# Side chains at the interface of a minibinder and a DUF3806 protein

The starting design is a helical minibinder of 92 residues, set against a DUF3806 domain-containing protein from Cytophagales. The target sequence may be one domain of that protein.

Target: MPEPTPNPLASLTAAAEAVRRQLQAPAYDADAVQRLAEFIEQQRPSLTAATREGVVTALGCFLGQCLVETFGGTWAMGPDGTTGIGIRQHSFFNPFYRISQQLDKGLPESVAAFFAGIPERLASAPRRKNWIS

Starting design: SKKAEKNSLFALLLSKQFAKELEGAIKEYEAMVKSYTKQGDKKNARDVASLRNVLRKLLKVVKDPKFRKALRKDMKADVKDMEAQEAAEAAQ

The predicted pose of the binder on its target:
């Protein structure tokens, strides 16, 4: 059964696939995000105000695609009006913000550490875990 | 190769093919927004419009002459640094 909603992969594939090819990542997964984190560290010493917005936007599209493919999220407008990935209607992640954080602060705000932490954040999202069981 | 890996994102962002792909994707999203709006599907229309706006912003940036000039300058510096490092390693 085809999905009744728009296909965000087809619509963002041009930007995300272009970055994927440049990183030589065979899939949109945790290894791809590790390659992205390393690439960001290579770029941050030379990043200028003139190049920042384009770099953040392109890399954020790629990181967002990794969230979609690994955790089953969808591109959406978040509650704050930004564009990002909604997962299980409980969580919203802004990949452009996460690119910016590593660009500004380096490995302490690594996109790889962010990505690795998502399963725990999804497991701790509000639910009825304490009802009867 | 070392040179290709170091400059590959910047070459992508400067490429006319990439800008053309962005233009195509924007047109697809515009059609989807119109379709969802006509159907009364406000949530999907809003979500797709937010994606379209990201692509519109990126297209504007990659076409901006100031962005392109700055990116080309960064590419030249990176290639020069790679050549110096290769020469130093070869001298060992």
């Amino acid at each position: 059964m085809p999905e009744p909603t728009p296909n965000p992969l087809a619509s963002l594939t041009a930007a995300a696939e272009a970055v994927r090819r440049q990183l030589q990542a065979p899939a949109y997964d945790a290894d791809a995000v590790q390659r992205l984190a390393e690439f960001i560290e290579q770029q941050r010493p030379s990043l200028t105000a003139a190049t920042r917005e384009g770099v953040v936007t392109a890399l954020g599209c790629f990181l967002g695609q990794c969230l979609v493919e690994t955790f089953g999220g969808t591109w959406a407008m978040g509650p704050d009006g930004t564009t990002g990935i909604g997962i299980r209607q409980h969580s919203f992640f802004n990949p452009f913000y996460r690119i910016s954080q590593q660009l500004d602060k380096g490995l302490p705000e690594s996109v790889a550490a962010f990505f690795a932490g998502i399963p725990e954040r999804l497991a701790s999202a509000p639910r009825r875990k304490n009802w009867i069981s | 190769s070392k040179k290709a890996e170091k400059n590959s994102l910047f070459a992508l962002l400067l490429s006319k093919q990439f800008a053309k792909e962005l233009e195509g994707a924007i047109k697809e999203y515009e059609a989807m927004v119109k379709s969802y709006t006509k159907q009364g599907d406000k949530k999907n229309a809003r979500d797709v419009a937010s994606l379209r706006n990201v692509l519109r912003k990126l297209l504007k940036v990659v076409k901006d002459p100031k962005f392109r000039k700055a990116l080309r300058k960064d590419m030249k510096a990176d290639v020069k640094d790679m050549e110096a490092q290769e020469a130093a390693e070869a001298a060992q």

Binder helix 4 runs across the target, touching Trp75, Ala76, Met77, Thr83 and Phe96 and reaching Glu53, Gly54 and Thr57. Helices 2 and 3 meet a largely nonpolar surface that includes target Ala15, Ala18, Val19 and Phe39, while helix 5 rests on target Thr51 and Gly54.

All structures and binding outcomes here are computed, not measured. Each mutant is made from and compared with the incumbent, the best design so far, and edits always refer to the binder.

## Mutant 1

Problem: What does F18S, in helix 3, do to the starting design?

Solution: It is predicted to weaken binding greatly. Binder Phe18 lies against target Ala15 and Ala18, whereas serine finds no lasting contact. Small alanines probably leave room for a large hydrophobic group, a space serine cannot fill.

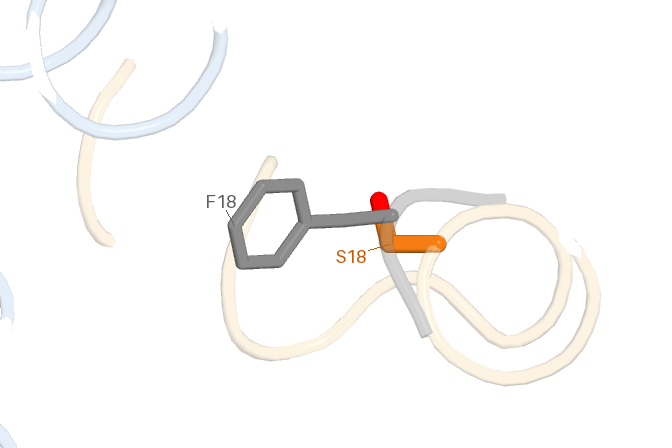
F18S with the old binder laid onto the new pose, old side chain gray and new orange; target residues, otherwise blue, are too distant to appear. Dashes in these pictures mark polar contacts in a single prediction; the text goes by what most predictions agree on, which may be fewer bonds.

## Mutant 2

Problem: How do L13S, V54R, A70E and L71Q fare together, across helices 2, 4 and 5?

Solution: They score far below the incumbent. Binder Val54 had touched target Thr83 and Phe96, and binder Leu71 target Thr51; the other two residues were peripheral. The mutant cannot be placed reliably. Making four nonpolar residues polar or charged plausibly spoils packing, but no single edit can be blamed.

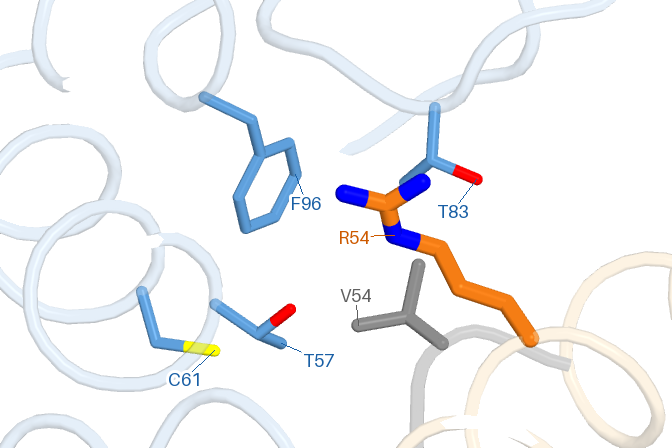
V54R beside target Thr57, Cys61, Thr83 and Phe96.

## Mutant 3

Problem: What follows from D47M, in helix 4?

Solution: Binding is predicted to diminish sharply. Binder Asp47 sits against target Ala76 and hydrogen-bonds to the backbone of target Met77. Methionine merely grazes target Trp75. The loss of a well-placed hydrogen-bond acceptor seems to outweigh new contacts between binder Leu9 and target Gln22.

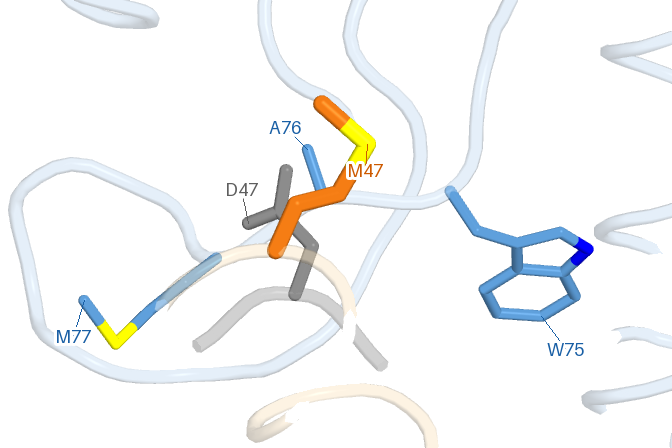
D47M with target Trp75, Ala76 and Met77.

## Mutant 4

Problem: Y36F in helix 3 joins R46W, V48F and V54Q in helix 4. What happens?

Solution: The mutant scores below the incumbent. Binder residue 36 loses target Pro6, residue 48 moves from that proline to target Pro8, and binder Lys57 leaves target Glu53. Binder Trp46 and Gln54 keep their predecessors' partners. The bulkier helix 4 may fit less well, though the effects cannot be separated.

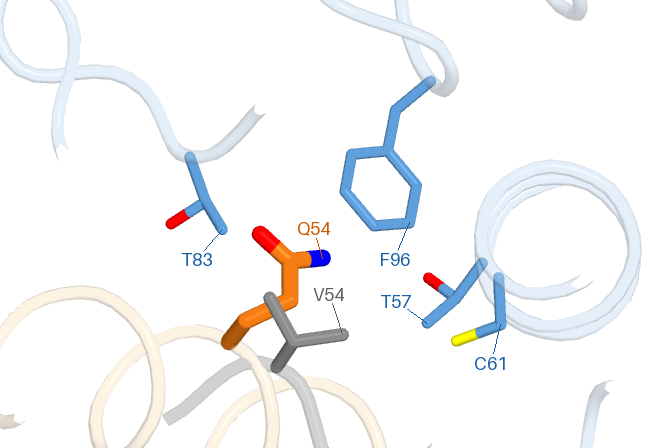
V54Q among target Thr57, Cys61, Thr83 and Phe96.

## Mutant 5

Problem: How does D74H, in helix 5, compare?

Solution: It is predicted to strengthen binding and becomes the incumbent. Binder Asp74 only skims the surface, but histidine hydrogen-bonds to target Gln43 and Ser46 and rests against Ser46 and Leu47. A polar ring can both bond and pack, which probably suits this patch. Binder Ser8 and Leu9 also gain backbone hydrogen bonds to target Gln22.

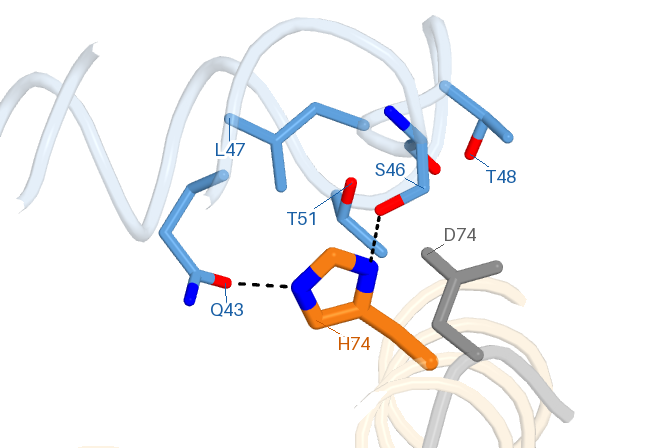
D74H near target Gln43, Ser46, Leu47, Thr48 and Thr51.

## Mutant 6

Problem: What is the effect of M75Q, one step along helix 5?

Solution: Predicted binding is about the same, and the incumbent stays. Neither side chain holds on to the target, so polarity here seems unimportant. Some helix 2 packing disappears without evident cost.

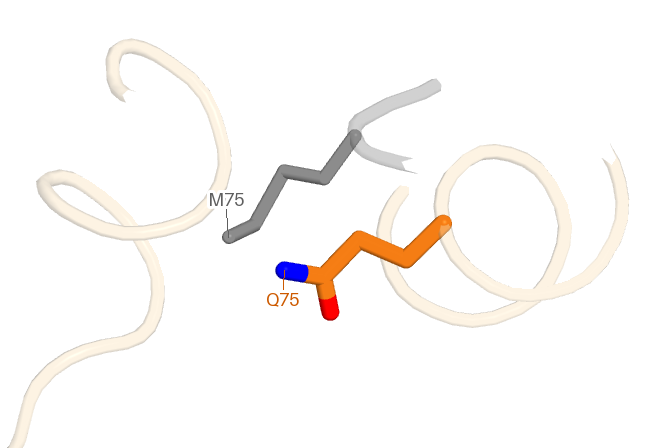
M75Q, with no target residue near enough to draw.

## Mutant 7

Problem: What does K43G do in helix 4?

Solution: It scores level with the incumbent and is not kept. Neither lysine nor glycine makes a persistent target contact. Glycine can destabilize helices, but no penalty shows here, despite some rearranged packing elsewhere.

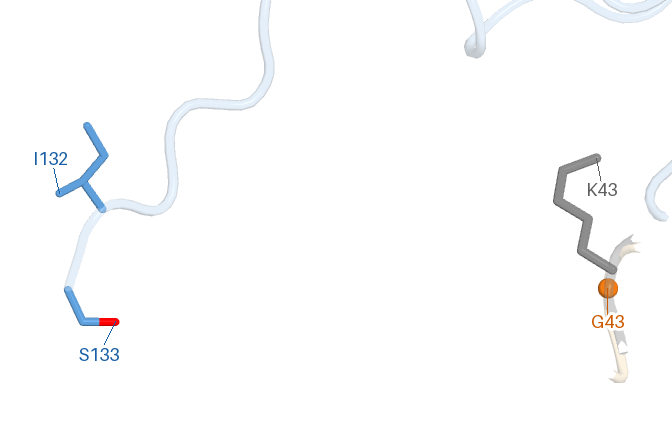
K43G with target Ile132 and Ser133.

## Mutant 8

Problem: How do S8V, L9I, L12V and L13K, in and just before helix 2, turn out?

Solution: They are predicted to weaken binding severely. The original residues supplied hydrogen bonds to target Gln22 and packing against target Ala18, Val19 and Phe39; the mutant has no dependable placement. Three β-branched residues may strain the helix, or lysine may sit badly near target Gly54 and Ala58. Neither explanation is tested alone.

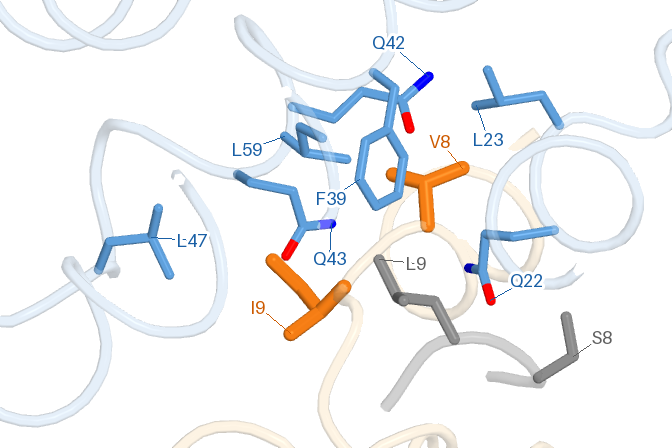
L9I and S8V laid onto the earlier pose, with target residues including Gln22, Phe39 and Gln43.

## Mutant 9

Problem: What comes of S8Y in a loop, S50H and V54G in helix 4, and H74N in helix 5?

Solution: The combination scores far below the incumbent, with no trustworthy bound arrangement. Every replaced residue had target partners: Gln22 for position 8, Met77 and Thr83 for 50, Thr83 and Phe96 for 54, and Gln43, Ser46 and Leu47 for 74. Disturbing several patches at once is probably too much.

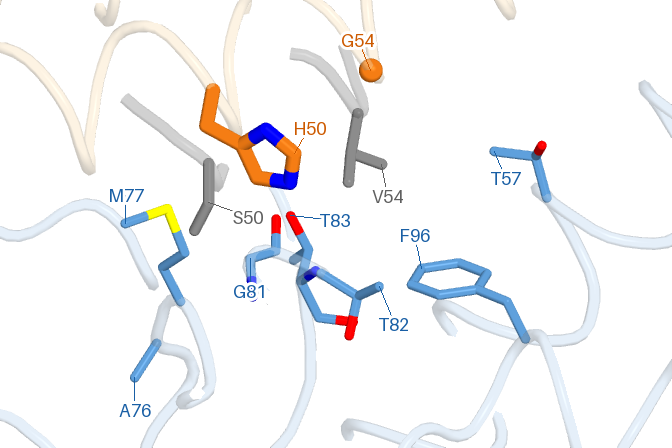
S50H and V54G with target residues including Met77, Thr83 and Phe96.

## Mutant 10

Problem: F10Y adds a hydroxyl in helix 2. What results?

Solution: Predicted binding hardly moves, so binder Phe10 stays. It touches target Phe39 and Gln43, whereas tyrosine touches only Gln43 and hydrogen-bonds to it. Binder Asp78 loses its own bond to that glutamine, suggesting an even trade.

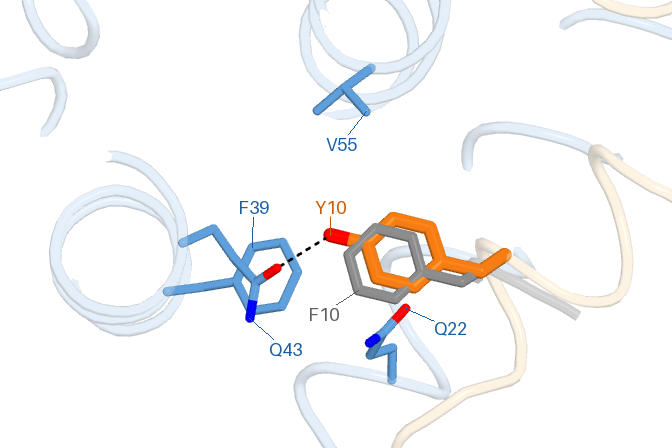
F10Y beside target Gln22, Phe39, Gln43 and Val55.

## Mutant 11

Problem: How does A70H, in helix 5, fare?

Solution: It is predicted to diminish binding. Histidine presses against target Thr48 and Thr51, which alanine scarcely reaches. However, binder Leu9 loses packing with target Gln22, and binder Phe10 with target Phe39 and Gln43. The local gain may come at the price of unseating helix 2.

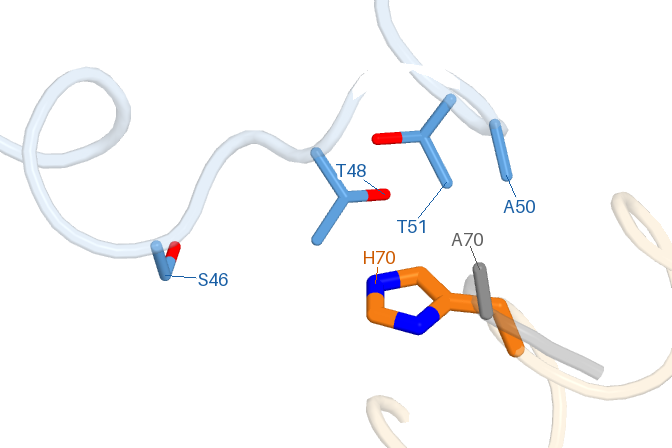
A70H near target Ser46, Thr48, Ala50 and Thr51.

## Mutant 12

Problem: What about F67L, also in helix 5?

Solution: This scores below the incumbent. Binder Phe67 covers target Thr51 and Gly54, while leucine reaches only target Ala50, and binder His74 loses a hydrogen bond to target Ser46. The shallow surface over a glycine probably suits a flat ring better than a branched chain.

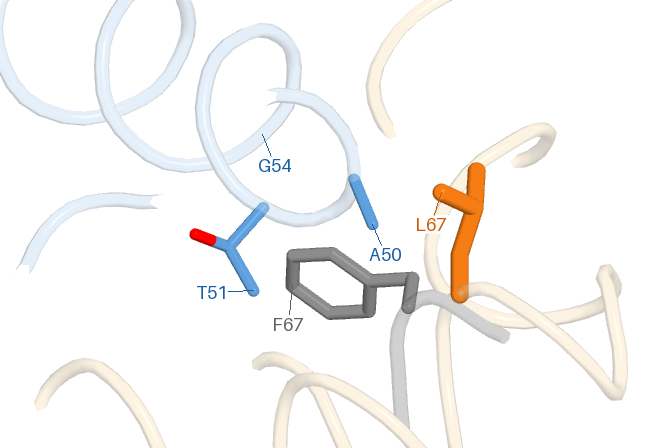
F67L with target Ala50, Thr51 and Gly54.

## Mutant 13

Problem: What do L12D, M32Y, F67Q and D78N do together, across helices 2, 3 and 5?

Solution: Binding is predicted to weaken greatly. Binder Asp12 retains target Ala18 and adds a salt bridge to target Arg21, binder Asn78 retains the bond to target Gln43, and position 32 stays out of steady contact. Binder Gln67 gives up the ring's packing and just brushes target Ala50. Lost hydrophobic burial at binder positions 12 and 67 could outweigh the salt bridge.

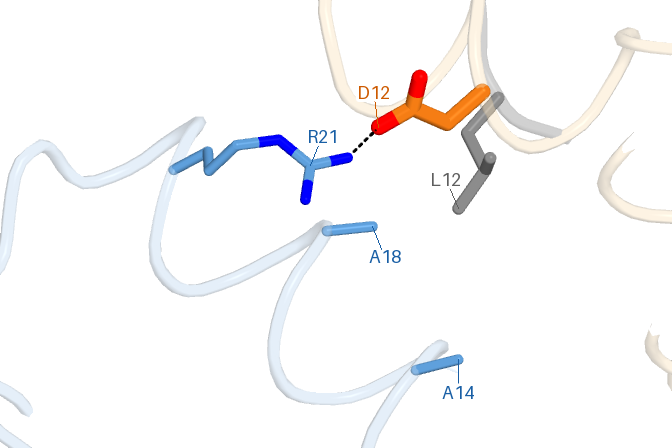
L12D beside target Ala14, Ala18 and Arg21.

## Mutant 14

Problem: How does the design respond to D78Y, in helix 5?

Solution: The edit is predicted to boost binding and joins D74H in the incumbent. Aspartate's hydrogen bond to target Gln43 gives way to tyrosine packing against target Phe39 and Gln43, plausibly burying more surface. Binder Phe10 moves from those residues to target Gln22, which also gains a backbone hydrogen bond with binder Glu5.

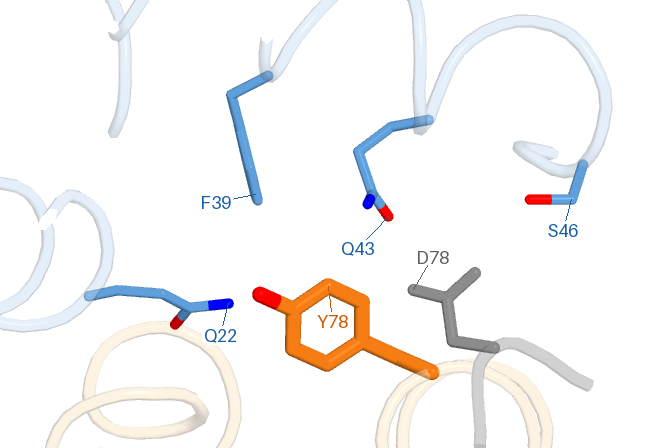
D78Y with target Gln22, Phe39, Gln43 and Ser46.

## Mutant 15

Problem: L9I in helix 2 accompanies F67Y, H74D and D81R in helix 5. What happens?

Solution: The mutant scores above the incumbent and replaces it, carrying all four edits forward with D78Y. The pose shifts. Binder residue 9 leaves target Val19 and Gln22 for Phe39, Gln43 and Val55. Binder Tyr67 keeps a ring on target Thr51 and adds hydrogen bonds to the target backbone at Thr51 and Gly54.

Restored binder Asp74 bonds to target Thr48 and Thr51, replacing histidine's contacts with target Gln43, Ser46 and Leu47. Where binder Asp81 had no stable partner, arginine touches target Pro45 and bonds to target Ser46 and the Gln42 backbone. This polar network may explain the gain, but credit belongs to the set. The preferred residue at position 74 appears to depend on its surroundings.

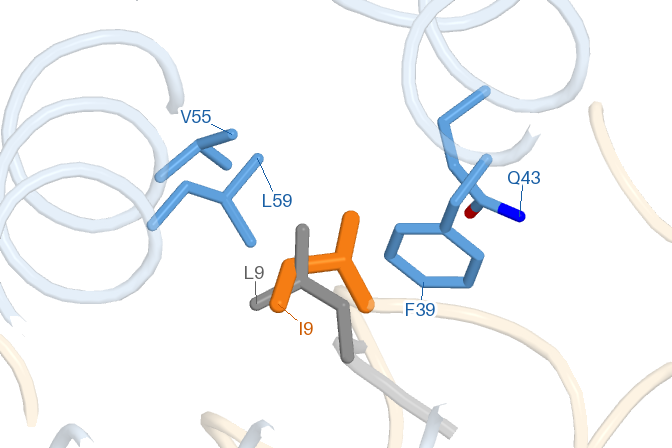
L9I with the old binder laid onto the new pose, near target Phe39, Gln43, Val55 and Leu59.

## Mutant 16

Problem: What does Y29N do in helix 3?

Solution: It leaves predicted binding essentially unchanged and is not adopted. Tyrosine only brushes the target, while asparagine hydrogen-bonds to the backbone of target Leu12, and binder Ala25 meets target Ala14. The new bond may simply replace one to water.

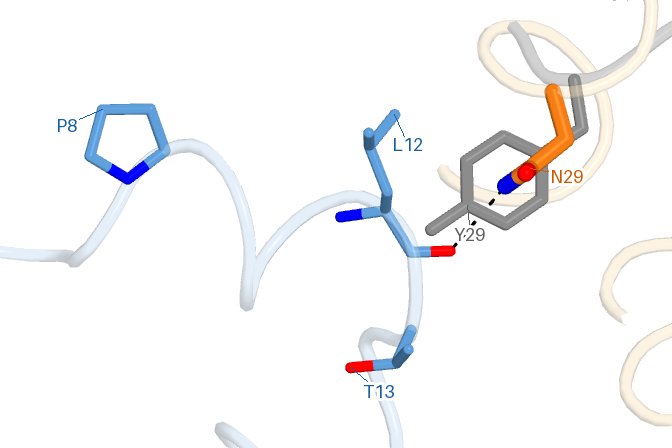
Y29N near target Pro8, Leu12 and Thr13.

## Mutant 17

Problem: How does A70R, in helix 5, compare?

Solution: It scores about even, and the incumbent stays. Arginine turns a glancing contact with target Ala50 into packing, without evident benefit. Its flexible chain may be easier to accommodate than the earlier histidine, although the surrounding design has also changed.

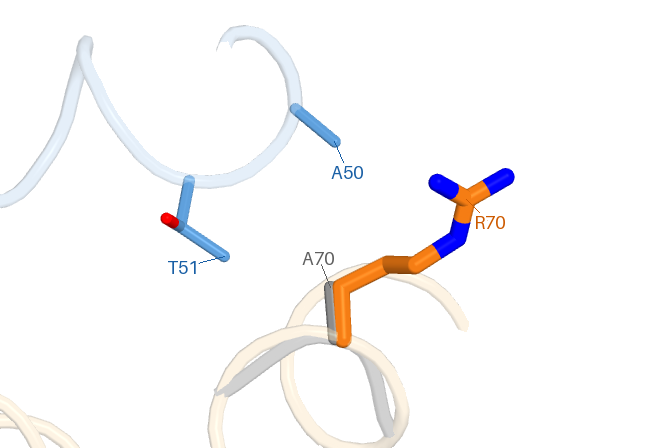
A70R beside target Ala50 and Thr51.

## Mutant 18

Problem: What follows from V48L, in helix 4?

Solution: Predicted binding holds steady, and valine is retained. Both side chains touch target Leu9, and leucine also reaches target Pro8. The smaller residue apparently supplies enough nonpolar contact already.

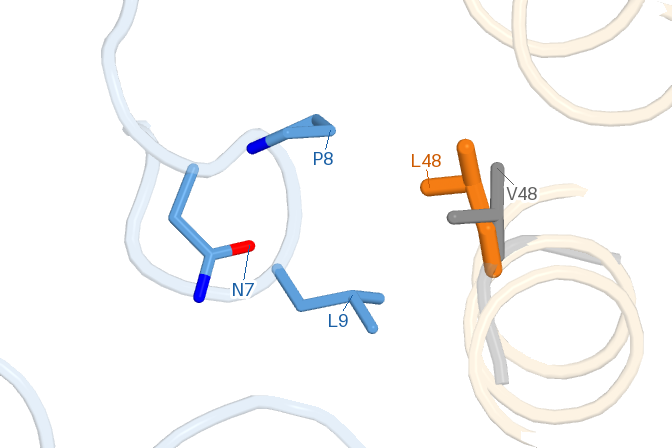
V48L with target Asn7, Pro8 and Leu9.

## Mutant 19

Problem: What is the effect of Y36R, in helix 3?

Solution: The mutant roughly ties with the incumbent and is not kept. Binder Tyr36 rests on target Pro4 and hydrogen-bonds to the backbone of target Thr5, while arginine maintains neither interaction. The contacts do not explain why this costs so little.

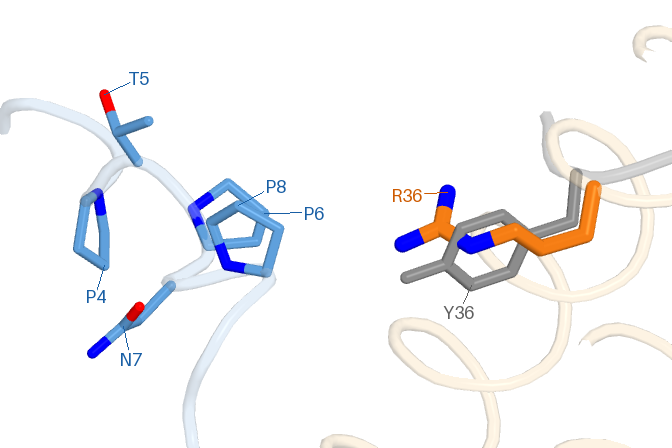
Y36R alongside target Pro4, Thr5, Pro6, Asn7 and Pro8.

## The best design and what the target favors

Mutant 15 is the best overall and scores far above the start, with a confidently predicted interface. It carries L9I, F67Y, D78Y and D81R, with position 74 back to aspartate.

Final design: SKKAEKNSIFALLLSKQFAKELEGAIKEYEAMVKSYTKQGDKKNARDVASLRNVLRKLLKVVKDPKYRKALRKDMKAYVKRMEAQEAAEAAQ

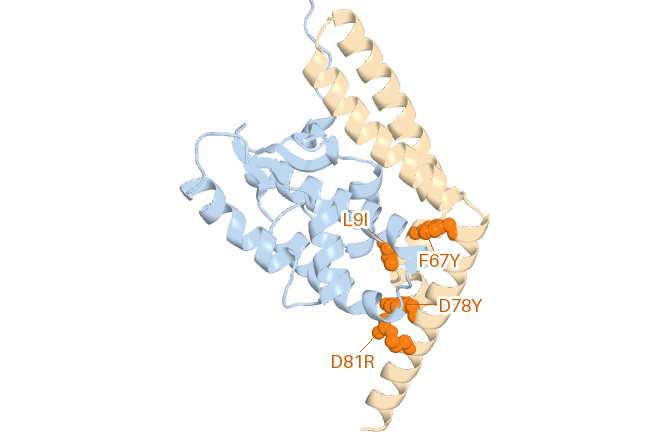
The final complex, target pale blue and binder pale orange, with side chains that differ from the start as orange spheres.

The predictions most clearly favor keeping binder Phe18, a large hydrophobic residue over target Ala15 and Ala18, and binder Asp47, an acceptor for the target Met77 backbone. They also favor aromatic rings at binder position 67, near target Thr51 and Gly54, and position 78, against target Gln43.

Less directly, combined edits support nonpolar residues at binder positions 9, 12, 13, 54 and 71, and hydrogen bonding from binder Tyr67, Asp74 and Arg81 to the target stretch between Gln42 and Gly54. Binder positions 29, 36, 43, 48 and 75 tolerate the single edits tried, as does position 10.

The predictions disfavor serine at binder position 18, methionine at 47, loss of the ring at 67, histidine at 70, and making several nonpolar interface residues polar at once. An added contact is not enough by itself and has to be weighed against the packing and hydrogen bonds it displaces.